# Fitting a nanobody to a VapC toxin

The surface our nanobody covers is a stretch of helices and neighbouring loops, where hydrophobic side chains lie among charged ones. It belongs to a VapC family toxin from a type II toxin-antitoxin system of the Terrabacteria group.

Here is the target: MRACVAGSGFAELADELVAPPLMWSESRSTLHRLAVARKLSHALALAAHERLLSAPVAARSPRRLGTEAWQIADECGWGRTYDAEYLALARLLGCRLVTVDGRLRRGADRLGLVVTPAEL

And here is the starting nanobody: QVQLQESGGGLVQAGGSLRLSCAASGTQSSIFLMGWYRQAPGKERELVAGIVNFFVEVYADSVKSRFTISRDNAKNTVYLQMNSLKPEDTAVYYCAAFVGRTTDPDYWGQGTQVTVSS

Here is the predicted structure of the unmutated complex.
Amino acid sequence: MRACVAGSGFAELADELVAPPLMWSESRSTLHRLAVARKLSHALALAAHERLLSAPVAARSPRRLGTEAWQIADECGWGRTYDAEYLALARLLGCRLVTVDGRLRRGADRLGLVVTPAEL
Amino acid sequence: QVQLQESGGGLVQAGGSLRLSCAASGTQSSIFLMGWYRQAPGKERELVAGIVNFFVEVYADSVKSRFTISRDNAKNTVYLQMNSLKPEDTAVYYCAAFVGRTTDPDYWGQGTQVTVSS
């Protein structure tokens, strides 16, 4: 999962990073799963969760996010809308998508969205 | 599926440094955590350092401040800079990648030996 980023260049990326609210929900669920599966200690998973909550990324949920995500999932042939929410946010806000995720990268290419590698 | 290739292990004297590299290839899956585990003889495999998403670095207490994990996000490559090495750091170091919401299996590298002599 990767955040949508407003602006251009990495010096400009430090000004504002945004993501749909889903990013926090998915990351929380995955951290908990890794702790239960003993891939992380519970203490490390809790610490990572706290740092995720304090990350310099703002939640954004434009009114049309859900509608746009639905359209994008249809355009990409995806059975679920989760990844489409990241692309939808980037398209609605006119920002560059920051990701190393291959599925998101391919979706962004199909839609003509600008992608940069995830960097902080 | 994801393939992980480690490099950079070897023999080093106590107090020395090594840099491990792990490149992910084979797919552009949604990797949630990518990082390093180690297994010393007779011990269980343990997390050394990881990057959770692109925001959060985690470290085992035993290596905190001595080891630094970093990621070249353009190449899906993580690095582990190991400074002030101790004989207790001797282990096989494994790169691992865990994907997010999927039931895909965990991905592991073949391992690279790090030996710290006193």

Nothing here is measured: both structures and outcomes come from computational prediction. Numbering runs sequentially along each chain, without an antibody scheme. In each round we compare a variant with the best design so far, which we call the reference.

## Round 1: F32L and R101M

We begin in two binder loops. Phe32 in CDR1 rests against target Ser27, Thr30, Leu31 and Leu34, while Arg101 in CDR3 forms salt bridges with target Glu26 and Asp83 and touches Tyr82. Predicted binding after F32L and R101M is weaker.

The variant cannot be placed reliably. Leucine is smaller and methionine cannot form salt bridges, so either could be responsible.

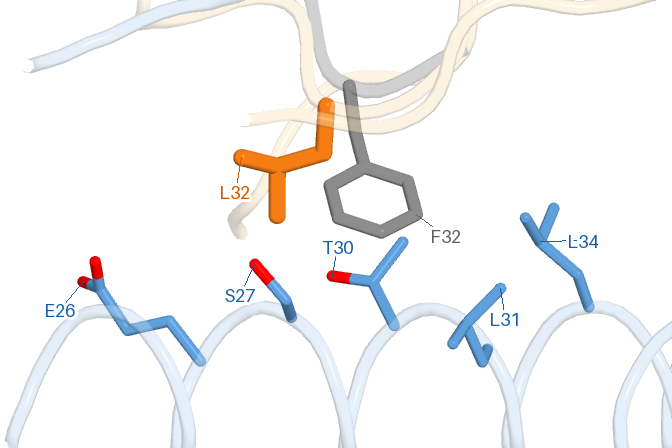
F32L beside target Glu26, Ser27, Thr30, Leu31 and Leu34, with the old side chain gray, the new one orange and the target blue. Each close-up shows one of several predicted models, with close polar atoms joined by dashes; the text goes by what most predictions agree on, which may be fewer bonds.

## Round 2: S30T and L33M

In CDR1, Ser30 hydrogen-bonds to target Asp101, and Leu33 meets target Leu34 and Leu40. Within the binder, the S30T and L33M changes greatly decrease its predicted affinity.

No dependable complex emerges. Both replacements look conservative, but an added branch or a longer chain may fit poorly here.

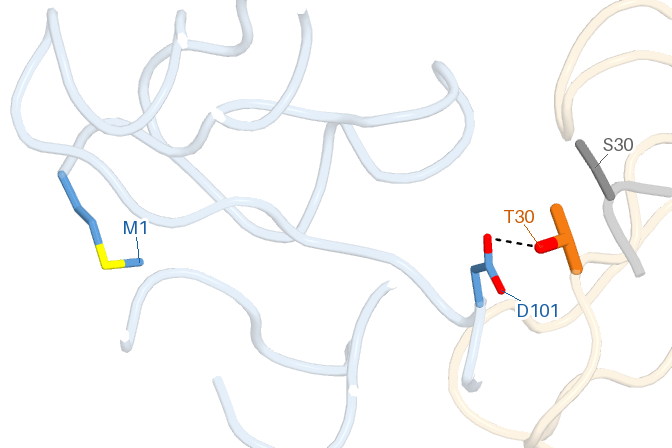
S30T with target Met1 and Asp101.

## Round 3: I31G

Ile31, also in CDR1, has no consistent contact with the target. When you put I31G into the binder, computed affinity falls sharply.

The binding position becomes uncertain, and no lost contact explains why. Perhaps isoleucine supports the loop's shape, which glycine would loosen.

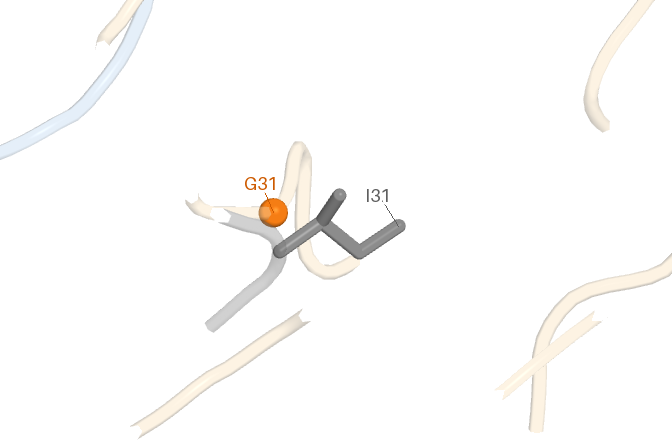
I31G, with no target residue near enough to draw.

## Round 4: F54G and D106E

Phe54 in CDR2 lies against target Arg2, Ala118 and Leu120, and Asp106 in CDR3 pairs with target Lys39. In the F54G and D106E variant, modelled recognition of the target is about the same, so we keep the reference.

Glutamate preserves the salt bridge, while glycine just grazes target Met1. Binder Phe55 leaves target Met23, but gains elsewhere, including binder Arg71 against target Leu120, may compensate.

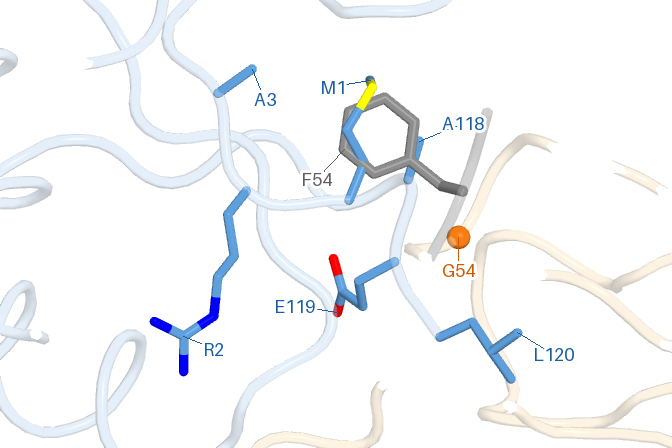
F54G with target Met1, Arg2, Ala3, Ala118, Glu119 and Leu120.

## Round 5: F32S and F55Y

Binder Phe32 covers the target helix around Leu31, and Phe55 in CDR2 touches target Met23, Val57 and Leu120. On this prediction, F32S with F55Y would make binding weaker.

We get no trustworthy arrangement to inspect. Removing one ring could cost packing, and adding a hydroxyl to the other could bring polarity into a greasy patch.

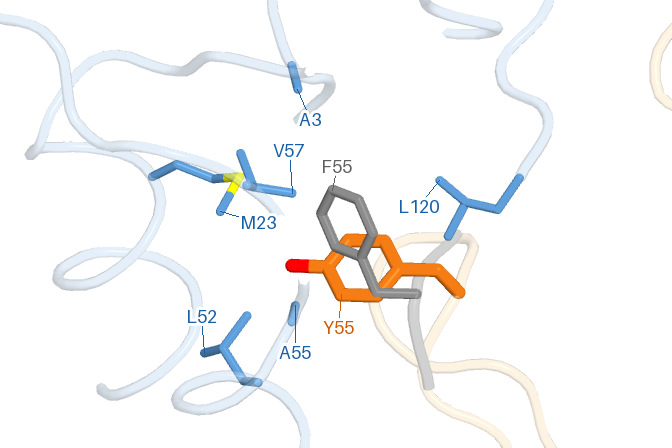
F55Y overlaid on the earlier design's pose, with target Ala3, Met23, Leu52, Ala55, Val57 and Leu120.

## Round 6: N53H and F98S

Asn53 in CDR2 hydrogen-bonds to target Arg2, and Phe98 in CDR3 leans on target Leu34 and Lys39. Binding after N53H and F98S is predicted to be weaker.

The docking is again uncertain. Serine probably leaves hydrophobic surface uncovered, though we cannot separate that from the histidine's effect.

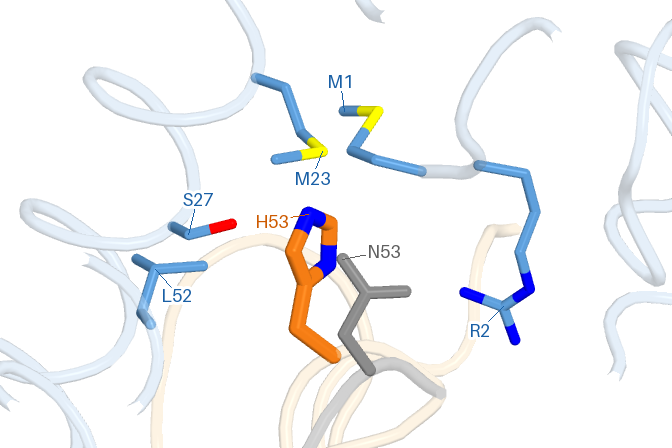
N53H overlaid on the earlier design's pose, with target Met1, Arg2, Met23, Ser27 and Leu52.

## Round 7: V52W and F55Y

In CDR2, Val52 touches target Leu31, and Phe55 sits among target Met23, Val57 and Leu120. Together, the V52W and F55Y changes greatly decrease the binder's computed affinity.

The nanobody finds no convincing placement. Tryptophan may be too bulky, but the tyrosine, now part of two losing pairs, is also a suspect.

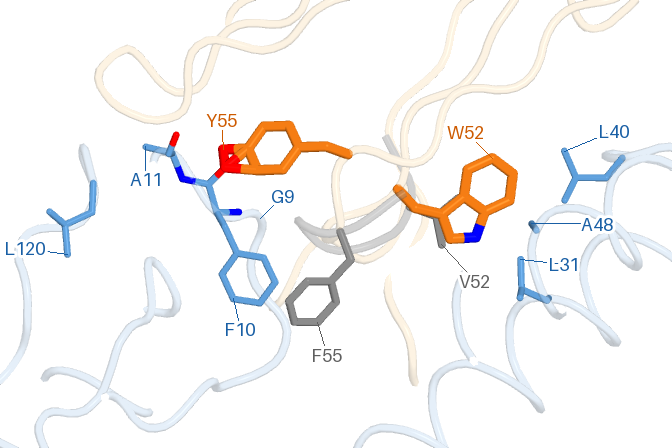
F55Y and V52W with target Gly9, Phe10, Ala11, Leu31, Leu40, Ala48 and Leu120.

## Round 8: F32L and E57D

We return to binder Phe32, on target Ser27, Thr30, Leu31 and Leu34, and add CDR2's Glu57, whose backbone bonds to target Arg51. When you put in F32L and E57D, predicted affinity falls.

Aspartate keeps the backbone bond. Leucine reaches only target Glu26 and Thr30, and binder Gly100 loses its bond to target Arg33. Poorer coverage of the helix seems the likelier cause.

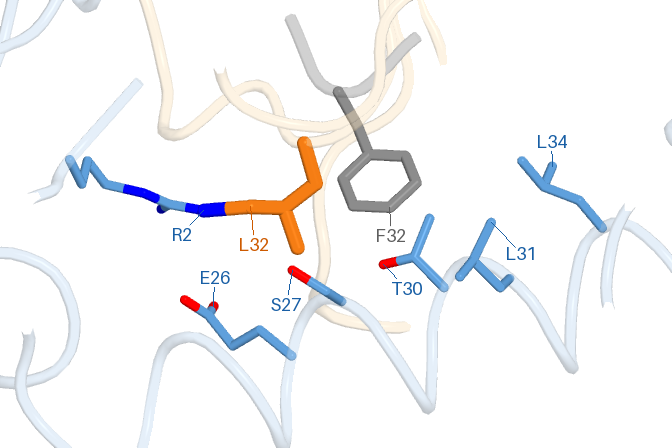
F32L with target Arg2, Glu26, Ser27, Thr30, Leu31 and Leu34.

## Round 9: F32Y and F54Q

Binder Phe32 sits on that same helix, while Phe54 touches both ends of the target chain. In the F32Y and F54Q variant, modelled recognition is poorer.

Tyrosine hydrogen-bonds to target Glu26 and keeps Thr30 but leaves Leu31 and Leu34; glutamine only brushes target Val100. The hydroxyl may draw the ring away from its hydrophobic partners, although neither replacement is isolated.

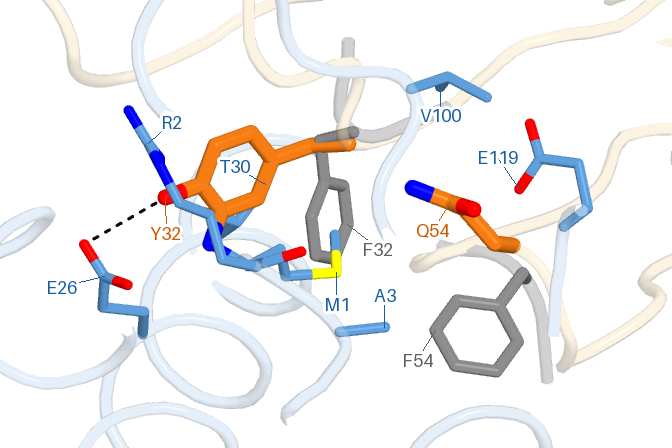
F32Y and F54Q with target Met1, Arg2, Ala3, Glu26, Thr30, Val100 and Glu119.

## Round 10: F32R

Now binder Phe32, which spans target Ser27 to Leu34, changes alone. On this prediction, F32R would make binding weaker.

Arginine forms a salt bridge with target Glu26 and touches Thr30, and the nanobody shifts. Notice that leucine, tyrosine and arginine all give up target Leu31 and Leu34. That suggests the plain phenyl ring's fit is worth more than a new polar bond.

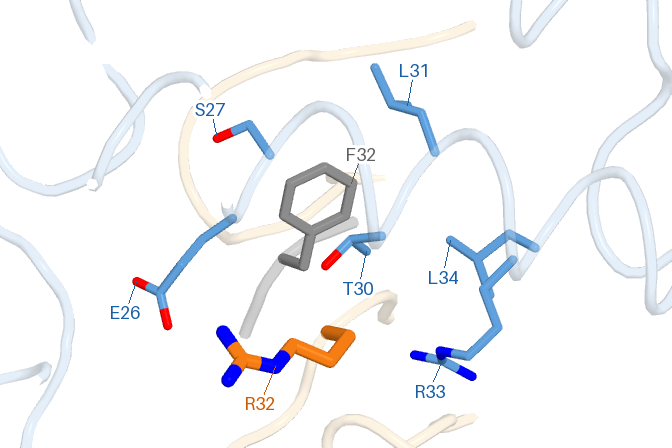
F32R with target Glu26, Ser27, Thr30, Leu31, Arg33 and Leu34.

## Round 11: S30G and F54G

Our reference is still the starting design, with Ser30 bonded to target Asp101 and Phe54 against target Arg2, Ala118 and Leu120. Predicted binding after S30G and F54G is stronger, and we carry both forward.

Binder Gly30 holds target Asp101 through its backbone, and Gly54 skims target Met1 and Glu119. Binder Ser29 gains a bond to the backbone of target Arg103, though binder Leu33 leaves target Leu34. The glycines may let the loops settle differently. F54G also belonged to a neutral pair, which hints at S30G without isolating it.

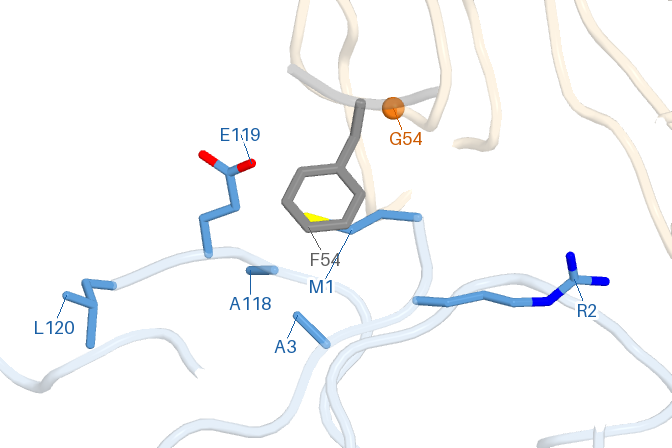
F54G with target Met1, Arg2, Ala3, Ala118, Glu119 and Leu120.

## Round 12: V52G and D106F

In the new reference, Val52 lightly contacts target Leu31 and Ala48, and Asp106 pairs with target Lys39. Within the binder, V52G and D106F sharply decrease expected affinity.

Phenylalanine lies against target Leu34 and Lys39, glycine makes no lasting contact, and the binder moves, losing CDR1 bonds to target Asp101, Gly102 and Arg103. The missing salt bridge, a gap left by valine, or both may unseat it.

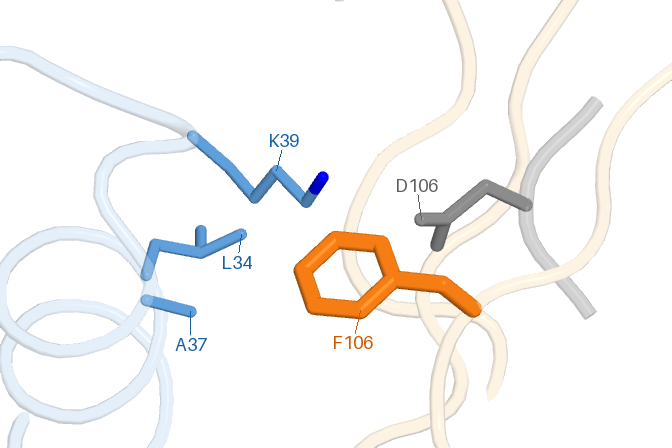
D106F with target Leu34, Ala37 and Lys39.

## Round 13: V99Y

Val99 in CDR3 bonds to target Arg33 through its backbone. When you put V99Y into the binder, predicted affinity roughly holds, and the reference stays.

Tyrosine makes the same bond and adds no contact of its own, so this side chain probably contributes little to the interface.

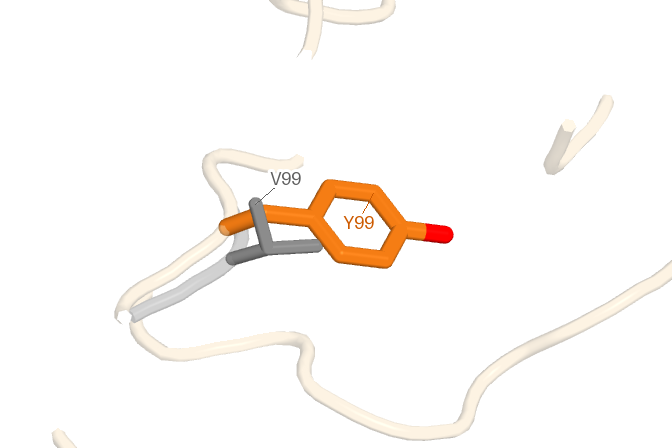
V99Y, with no target residue within drawing range.

## Round 14: L33Q

Binder Leu33 now rests on target Leu40. In the L33Q variant, computed recognition of the target is far poorer.

There is no reliable complex to examine, but this replacement stands alone. A polar amide probably suits this hydrophobic spot badly, and the earlier pair containing methionine hints that shape could matter too.

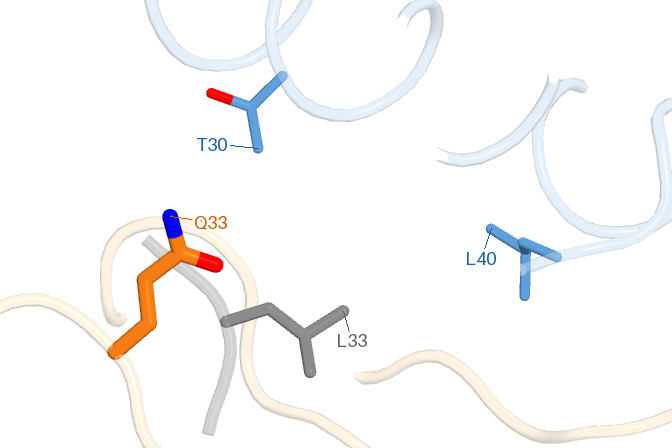
L33Q with target Thr30 and Leu40.

## Round 15: S29D

Ser29 in CDR1 hydrogen-bonds to the backbone of target Arg103. On this prediction, S29D would make binding stronger, so it joins the reference.

Aspartate keeps that bond, nestles against target Arg103 and adds a salt bridge to target Arg106. It also comes close to the negative charge of target Asp101, but the arginines apparently outweigh the repulsion.

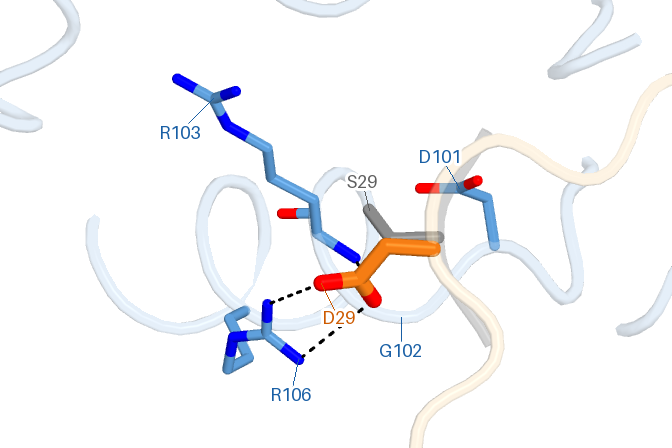
S29D with target Asp101, Gly102, Arg103 and Arg106.

## Round 16: N53L and G100I

Binder Asn53 now hydrogen-bonds with target Met1, Arg2 and Ser27, and the backbone of binder Gly100 bonds to target Arg33. Modelled binding after N53L and G100I is stronger, and we keep both.

Leucine lies against target Arg2 and Met23, isoleucine covers target Glu26 and Thr30, and binder Arg101 gains a backbone bond to that threonine. Added packing plausibly repays the lost hydrogen bonds, since even charged residues offer carbon surface. The credit belongs to the pair.

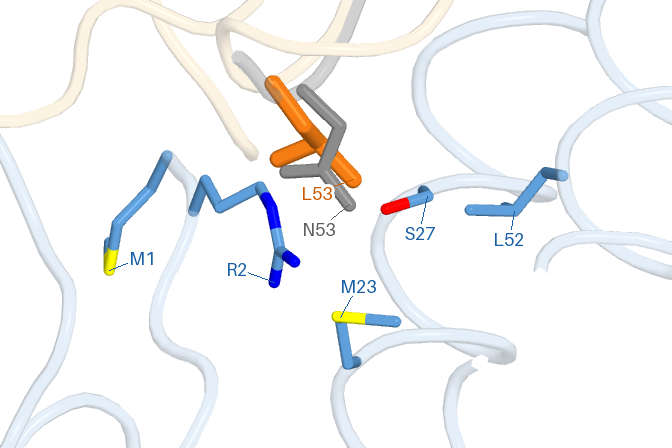
N53L with target Met1, Arg2, Met23, Ser27 and Leu52.

## Round 17: I31F and F55L

Here binder Ile31 shares a backbone bond with target Met1, and binder Phe55 touches target Ala55. The I31F and F55L changes decrease the binder's predicted affinity, so neither is kept.

Leucine reaches target Phe10, Met23 and Val57, yet the new phenylalanine has no stable contact, and binder Asp29, Val56 and Arg101 each give up an interaction. As with glycine, replacing Ile31 may disturb CDR1, though F55L could contribute.

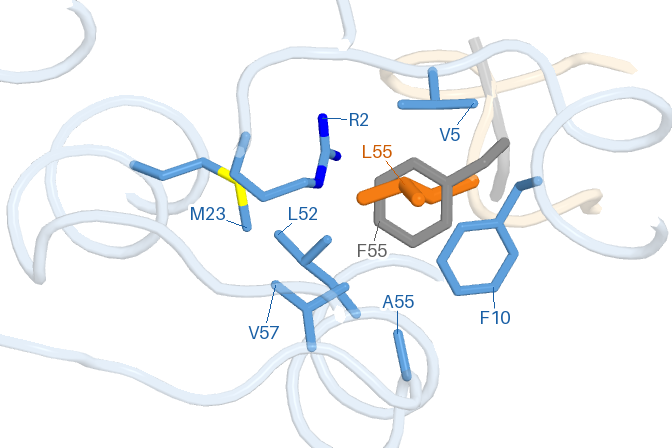
F55L with target Arg2, Val5, Phe10, Met23, Leu52, Ala55 and Val57.

## The design with S29D, S30G, N53L, F54G and G100I

The best design is the one from round 16. It is predicted to bind far better than the start, and its interface is modelled with confidence.

Here is its sequence: QVQLQESGGGLVQAGGSLRLSCAASGTQDGIFLMGWYRQAPGKERELVAGIVLGFVEVYADSVKSRFTISRDNAKNTVYLQMNSLKPEDTAVYYCAAFVIRTTDPDYWGQGTQVTVSS

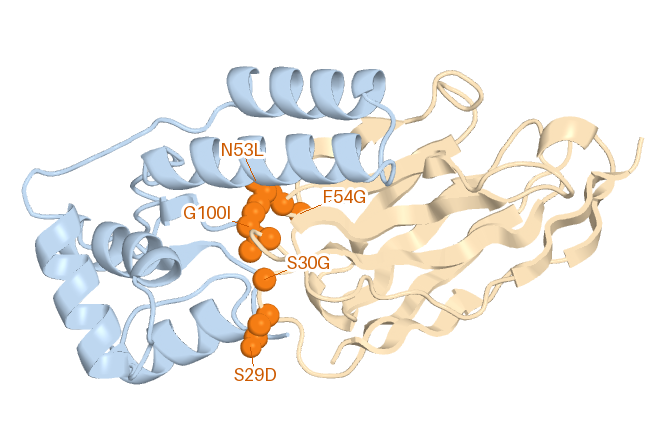
The whole final complex, with the target pale blue, the binder pale orange and side chains that differ from the start as orange spheres.

So what does this target want? The predictions favor a hydrophobic centre: binder Phe32 over target Leu31 and Leu34, binder Leu33 on target Leu40, and probably binder Phe98 alongside. Leucine at binder position 53 and isoleucine at 100 together extend that packing, while glycines at 30 and 54 are favored as a pair.

Around the centre, they favor matched charges: binder Asp29 with target Arg106, binder Arg101 with target Glu26 and Asp83, and an acid at binder position 106 with target Lys39. Of these, only Asp29 is tested alone.

In the binder, the predictions argue against trading Phe32 for smaller or more polar side chains, making position 33 polar, or cutting Ile31 down to glycine. Less certainly, because the evidence comes from pairs, they favor keeping Phe55 and avoiding drastic size changes at Val52.